Binder edits against a heptose bisphosphate phosphatase

The target is D,D-heptose 1,7-bisphosphate phosphatase from Campylobacterales.

Target sequence: MRRALFLDRDGVINLDTGYIGHIDEVVFVEGIFEMVRRFREAGYLIIIVTNQSGIARGLFTLEDFETLMAWMRQTFEAHHATIDAVYMCPHHPDITGPCSCRKPAPGMLIDAQKAWDIDMSQSIMVGDSPRDIEAAQKAGVGHQFLLHPSATSTLANGGIIRQLHDLQVPHA

Starting binder sequence: MKDVENMTEEELLKILFEKHPELAKNYSISAALALSDAFADLFPGYTEKQAERILAEKIPDYEAGFFEGIEELLRR

Here is the predicted structure of the unmutated complex.
């Protein structure tokens, strides 16, 4: 079984300016390529899990999203920070009804676990919302981190980071 | 009603709480998430995560509830 680094997209990979569906809207978070390289070098799969309700709302299309992600994966490849998979939820409960994939539901993480034979207890989730933490816990992901640049809190079990470089690869 | 793009975050929050009085002054993380979903529903130019930020930044009791809720989740 492989370990995985699960990443939210908006607010973790790129700045969250709202409903980002086109390449020209992307501004990468400082340190994202270096952080991904560190985890890849340590043997982690790199898997994106993202809610994209902009599709349900008609703000951009699935084709727009797929074009953006193809470009993003190519960009990460060029930085030696290869992304292994992308999982997305295009739904919104008030528009498309209930689904099993929209975080905090764990469906995208469970799908990734099955597809890649992932050891979830040795895997990591990085998100910028409590929804990311809850989805990860429901899926049995062993470690969760909330990226919150203005945070001043200290947590007994760790889990809030202010910058991506604060996240260290676990010693194995 | 005024165009959303011309409204301040404070004005948007006022409308949110007028529409959802049952969630007013409930500072739990589950209420904050429910309010964030309702905000994005009322104001389609905003995401749920942007609404979470607005609630936490404009109302200190929601910021406190957010961190208390995260602590509880991470303690499990």
């Amino acid at each position: 079984m492989r370990r995985a680094l699960f990443l939210d997209r908006d607010g973790v990979i790129n700045l969250d300016t709202g409903y980002i569906g086109h390449i020209d809207e992307v501004v990468f978070v400082e340190g994202i390529f270096e952080m991904v390289r560190r985890f890849r070098e340590a043997g982690y799969l790199i898997i994106i899990v993202t809610n994209q309700s902009g599709i349900a709302r008609g703000l951009f299309t699935l084709e727009d999203f797929e074009t953006l992600m193809a470009w993003m994966r190519q960009t990460f490849e060029a930085h030696h920070a290869t992304i292994d998979a992308v999982y997305m939820c295009p739904h919104h409960p008030d528009i498309t009804g209930p689904c099993s994939c929209r975080k905090p539901a764990p469906g995208m993480l469970i799908d990734a676990q099955k597809a890649w034979d992932i050891d979830m207890s040795q895997s990591i989730m990085v998100g910028d919302s409590p929804r990311d933490i809850e989805a990860a816990q429901k899926a049995g992901v062993g470690h969760q981190f909330l990226l919150h640049p203005s945070a001043t809190s200290t947590l007994a079990n760790g889990g809030i980071i202010r910058q991506l470089h604060d996240l260290q690869v676990p010693h194995a | 009603m005024k165009d959303v793009e011309n409204m301040t975050e404070e004005e948007l929050l006022k409308i949110l709480f007028e529409k959802h009085p049952e969630l007013a002054k409930n500072y739990s993380i589950s209420a904050a998430l429910a309010l964030s979903d309702a905000f994005a529903d009322l104001f389609p130019g905003y995401t749920e995560k942007q609404a979470e930020r607005i609630l936490a930044e404009k109302i200190p009791d929601y910021e406190a509830g957010f961190f208390e809720g995260i602590e509880e989740l991470l303690r499990r």

All structures here are computer models, and every effect on binding is predicted from them rather than measured.

What does Glu63Arg/Phe66Tyr, in helix 4, do to the starting binder?

Prediction: The mutant ranks better and becomes the parent for further edits. Glu63 has no stable partner, whereas the longer Arg63 donates a hydrogen bond to the backbone of target Ser150. Phe66 lies against target Pro130, Leu146 and His148, of which Tyr66 keeps only Pro130. Elsewhere, binder Asp41 gains a salt bridge to target Arg57. The new polar contacts may outweigh the lost packing, but neither edit can be credited alone.

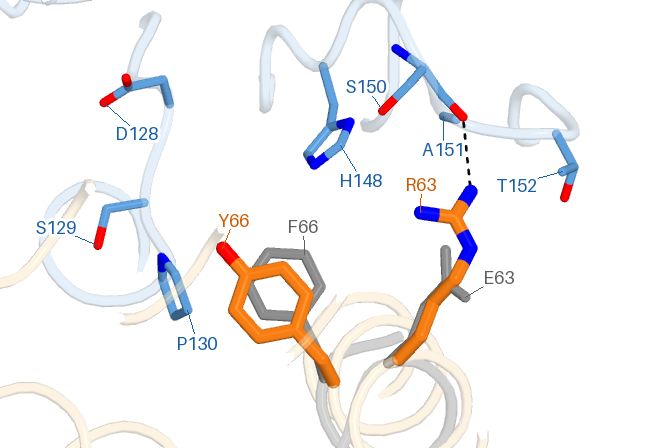
Phe66Tyr/Glu63Arg is shown with old side chains in gray, new ones in orange, and target residues including Pro130, His148 and Ser150 in blue. Here and below, any dashes link polar atoms that lie close in one sampled model; only those that persist from model to model count as bonds in the text.

How does Thr47Ser/Leu74Glu compare with this parent?

Prediction: Computed binding goes down sharply, so the parent stays. Its loop residue Thr47 rests on target Gly18 and Tyr19, and Leu74 in helix 4 covers target Ile133, Gln144, Gly159 and Ile160. The mutant cannot be placed reliably on the target. Plausibly, serine gives up useful packing, or glutamate is costly to bury in a largely nonpolar patch.

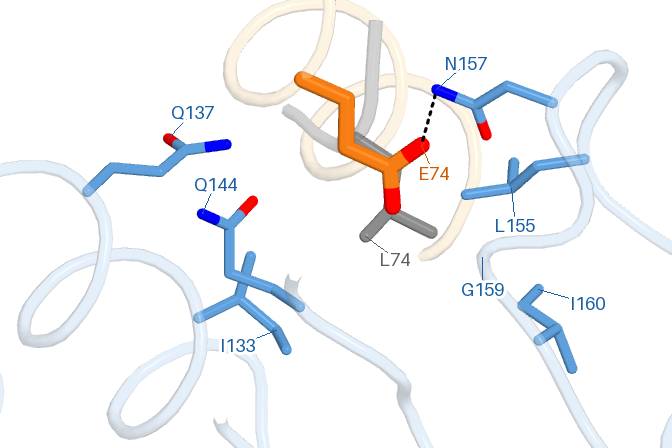
Leu74Glu is shown with target Ile133, Gln144, Gly159 and Ile160.

What is the effect of Leu33Val/Glu71Arg?

Prediction: This mutant ranks far worse and is dropped. In the parent, Leu33 in helix 2 packs against target Pro130 and Arg131, while Glu71 in helix 4 only grazes target Ile160. No dependable model of the new contacts emerges. Valine is shorter than leucine and less suited to a helix, which may weaken that packing.

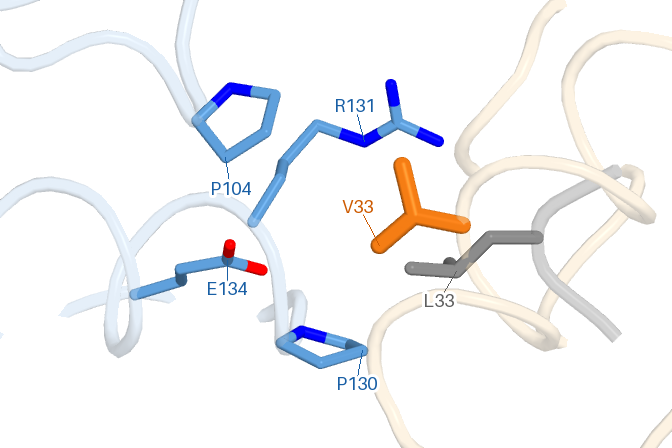
Leu33Val appears beside target Pro130 and Arg131.

How does the binder respond to Asn6Glu/Arg75Asn?

Prediction: The predicted effect is positive, and both edits carry forward. Neither position 6, in a loop, nor position 75, in helix 4, holds a lasting target contact before or after. Binder Glu52 even loses its hydrogen bond to target Ser129, so the contacts do not explain the gain.

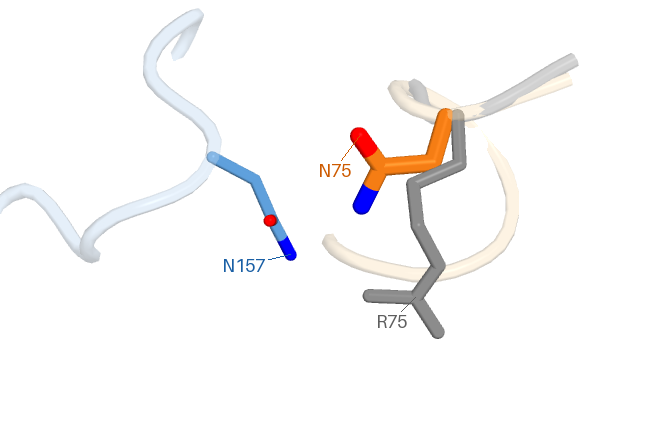
Arg75Asn is drawn with target Asn157.

What follows from Tyr46Lys/Ile70Leu?

Prediction: The pair is expected to reduce affinity greatly and is not kept. Loop position 46 retains its backbone hydrogen bond to target Tyr19. In helix 4, Ile70 contacts target Pro130, Leu146 and Ile160, but Leu70 reaches only Leu146. Binder Arg63 and Phe67 also lose target Ser150 and Ala151, respectively. Leucine's different branching may unsettle this helix's fit, although losing the ring of Tyr46 could also matter.

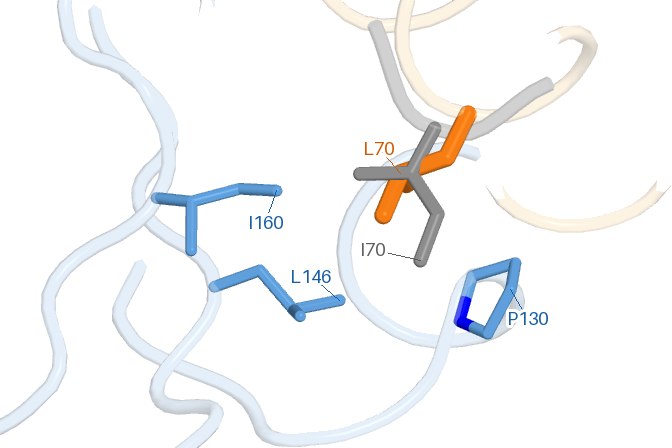
Ile70Leu is shown among target Pro130, Leu146 and Ile160.

Where does Thr47Tyr/Leu73Ala rank?

Prediction: It ranks far worse, leaving the parent in place. There, Thr47 lies against target Gly18 and Tyr19, while Leu73 in helix 4 touches target Pro130 and makes a backbone hydrogen bond to target Gln137. The mutant's placement is uncertain. Tyrosine might crowd the target loop, and alanine might be too short to reach the proline.

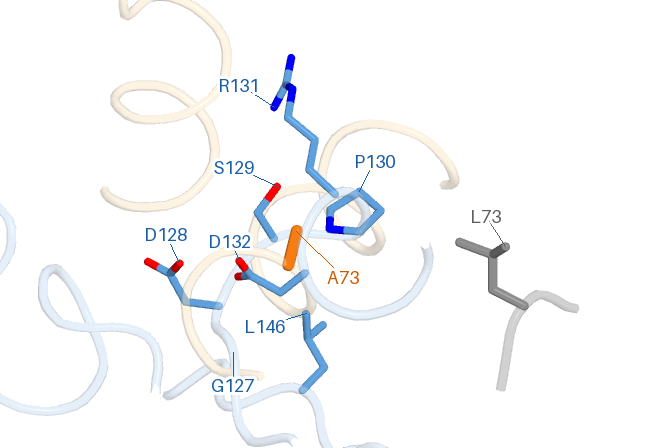
Leu73Ala, overlaid on the parent's pose, is shown with target Ser129, Pro130 and Leu146.

What happens with Glu48Asn/Tyr66Met?

Prediction: The predicted effect is strongly negative, and the edits are discarded. The parent's Glu48, in helix 3, forms a salt bridge with target Arg102 and a hydrogen bond with target His92, and its Tyr66 leans on target Pro130. The mutant has no reliable bound arrangement. Short, neutral asparagine cannot replace a salt bridge, and methionine lacks a flat ring to set against proline, so either loss could contribute.

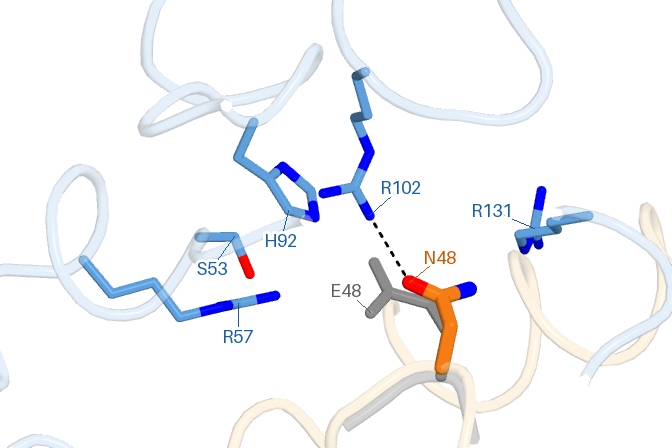
Glu48Asn appears with target Arg57, His92 and Arg102.

How does Leu33Glu/Leu73His fare?

Prediction: Computed binding goes down steeply, and the parent is retained. Both binder leucines pack against target Pro130, from helices 2 and 4. Their replacements' contacts cannot be assigned with confidence, but polar side chains probably suit the nonpolar proline ring less well.

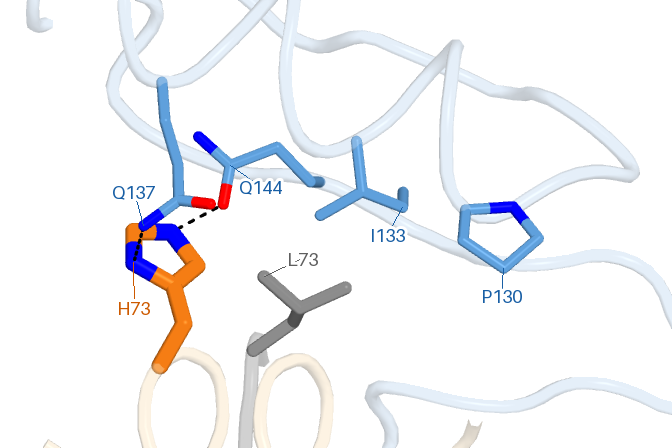
Leu73His is drawn beside target Pro130, Ile133 and Gln137.

What does Ser36Glu/Pro44Ile do?

Prediction: A large reduction in affinity is expected, so neither edit stays. Ser36 in helix 2 only brushes target Arg131, as loop residue Pro44 does target Tyr19. These marginal contacts do not explain the result, and the mutant's position on the target is unresolved. One possibility is that the rigid proline shapes the loop leading into helix 3.

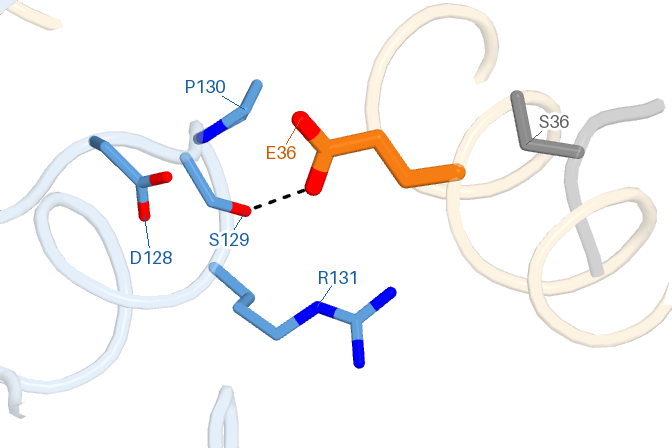
Ser36Glu is shown near target Ser129, Pro130 and Arg131.

Which way does Gln50Gly/Glu71Met move computed binding?

Prediction: It goes far down, and the mutant is set aside. Gln50 in helix 3 hydrogen-bonds to the backbone of target Thr17, a contact Gly50 lacks. Position 71 trades packing on target Leu155 for Ile160, and binder Arg63 loses its bond to target Ser150. Glycine may also loosen the helix, though the edits' effects cannot be separated.

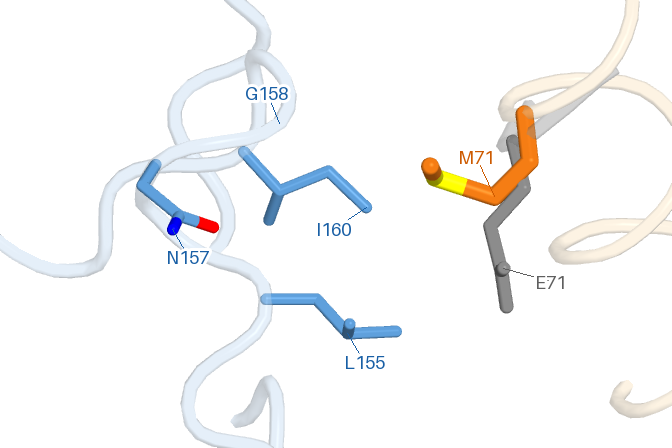
Glu71Met appears with target Leu155 and Ile160.

How does Glu52Met/Arg63Gln compare with the parent?

Prediction: It ranks much worse and is not adopted. Glu52 in helix 3 pairs with target Arg131, and binder Arg63 bonds to the backbone of target Ser150. Neither replacement keeps a stable target contact. Methionine has no charge to offer the arginine, and glutamine, although a hydrogen bond donor, may fall short of the backbone.

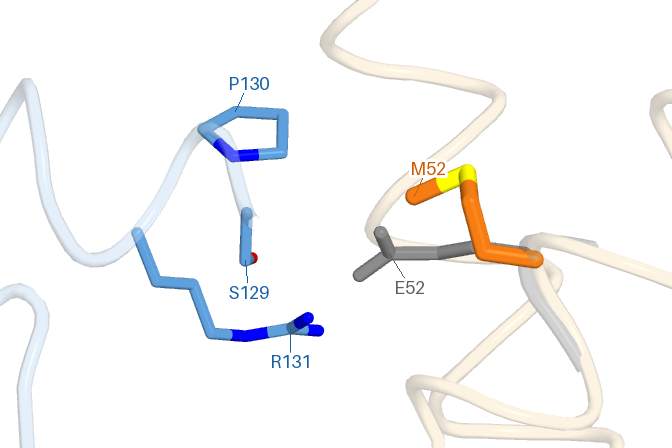
Glu52Met is drawn with target Ser129, Pro130 and Arg131.

What is expected of Ala40Lys/Asn75His?

Prediction: The predicted effect is large and negative, so the parent stands. Ala40 in helix 2 sits at the edge of target Arg57, and Lys40 brings a like charge close to it. Binder Tyr46 and Glu48 lose their hydrogen bonds to target Tyr19 and His92, respectively. Position 75 still has no regular partner, making repulsion at position 40 the likelier cause.

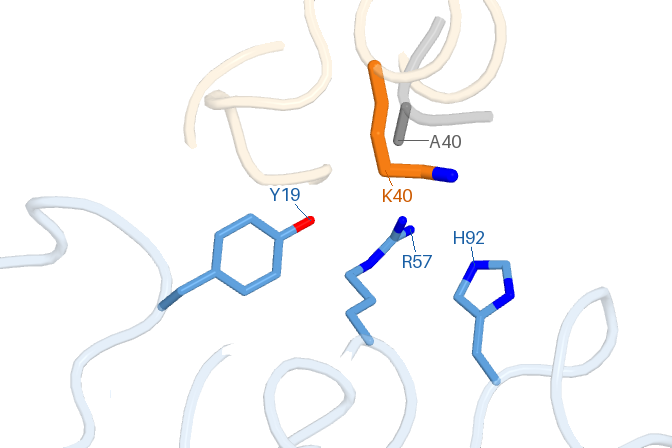
Ala40Lys is shown with target Tyr19, Arg57 and His92.

What comes of Arg63Ile/Leu74Phe?

Prediction: The mutant ranks far worse and goes no further. Its bound geometry is uncertain, but isoleucine's side chain cannot reproduce the hydrogen bond from Arg63 to target Ser150. Phenylalanine, though nonpolar, may be too bulky for the place Leu74 fills among target Ile133, Gln144, Gly159 and Ile160.

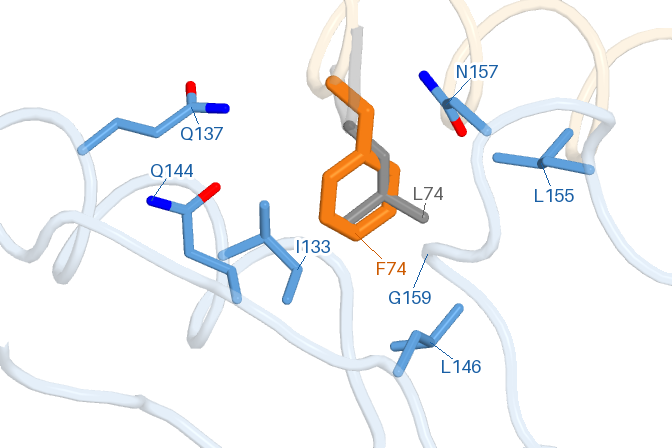
Leu74Phe appears among target Ile133, Gln144 and Gly159.

How does Glu52Ile/Arg53Lys, in helix 3, affect the binder?

Prediction: These edits are expected to reduce affinity substantially and are left behind. Ile52 gives up the salt bridge to target Arg131. Arg53 only skims target Asp16, and Lys53 keeps the charge without a persistent contact. As with Glu52Met, losing the acidic side chain is a plausible cause.

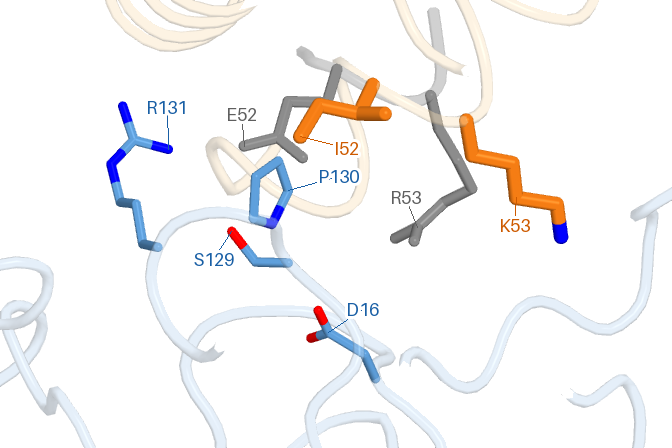
Glu52Ile/Arg53Lys is drawn with target Asp16, Ser129 and Arg131.

Where does Arg63Tyr/Leu73Arg stand?

Prediction: Computed binding goes down markedly, and the parent is unchanged. The edits replace the side chains that bond to target Ser150 and pack against target Pro130, and no trustworthy complex results. Tyrosine may not match arginine's hydrogen-bonding geometry, while a charge at position 73 probably suits the proline poorly.

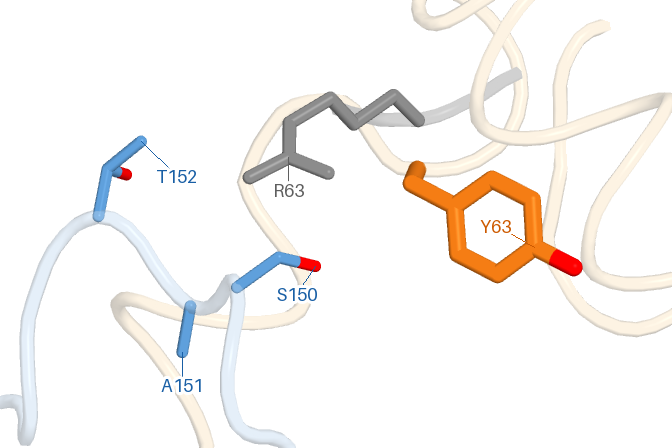
Arg63Tyr, overlaid on the parent's pose, is shown with target Ser150, Ala151 and Thr152.

What is the effect of Asn26Asp/Ala56Gln?

Prediction: The mutant is expected to enhance affinity, and both edits are kept. Loop position 26 has no stable target contact in either form. Nor does Ala56 in helix 3, but the longer, polar Gln56 hydrogen-bonds to target His148. Binder Lys49 also gains a salt bridge to target Asp16. These additions may explain the gain, although a contribution from Asp26 cannot be excluded.

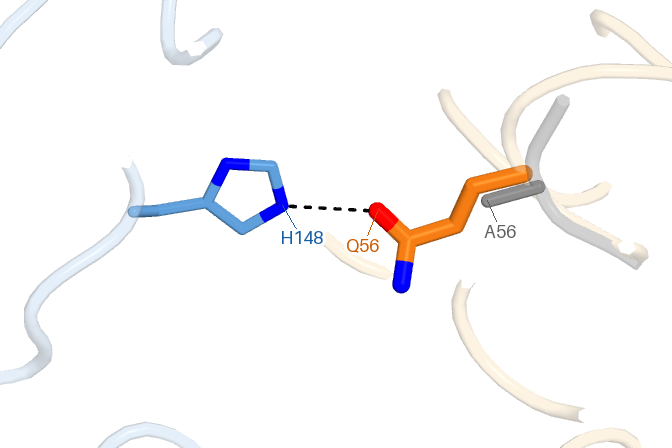
Ala56Gln is shown beside target His148.

The best design overall carries Asn6Glu/Asn26Asp/Ala56Gln/Glu63Arg/Phe66Tyr/Arg75Asn. It ranks far better than the starting binder, and its interface is predicted with confidence.

Final binder sequence: MKDVEEMTEEELLKILFEKHPELAKDYSISAALALSDAFADLFPGYTEKQAERILQEKIPDYRAGYFEGIEELLNR

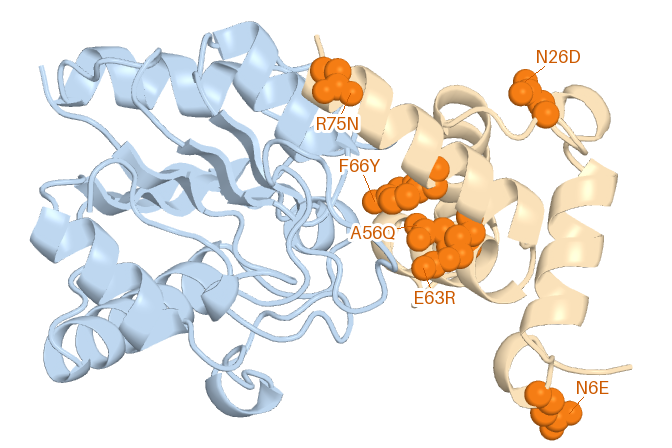
The whole final complex shows the target in pale blue, the binder in pale orange, and side chains that differ from the start as orange spheres.

The predictions favor a binder that combines nonpolar packing with matched charges, though paired edits leave each position's preference an inference. Binder Ile29, Leu33, Tyr66, Ile70 and Leu73 gather around target Pro130. Binder Phe67 extends the packing to target His148, Ala151 and Ile160, and binder Leu74 to target Ile133, Gln144 and Leu155. Shape appears to matter here, with leucine favored at 33, 73 and 74 and isoleucine at 70.

On the polar side, the favored design has acidic residues at 37 and 52 for target Arg131, at 41 and 48 for target Arg57, and at 48 also for target Arg102. Binder Lys49, never edited, meets target Asp8, Asp16 and Asp128. Binder Gln50, Gln56 and Arg63 supply long hydrogen-bonding side chains for target Thr17, His148 and Ser150, respectively, while the compact Thr47 fits against target Gly18 and Tyr19.

The predictions argue against putting polar or differently shaped side chains at those leucine and isoleucine positions, removing the charge at 48 or 52, or adding a positive charge beside target Arg57. They also favor keeping binder Pro44, Gln50 and Arg63 in place.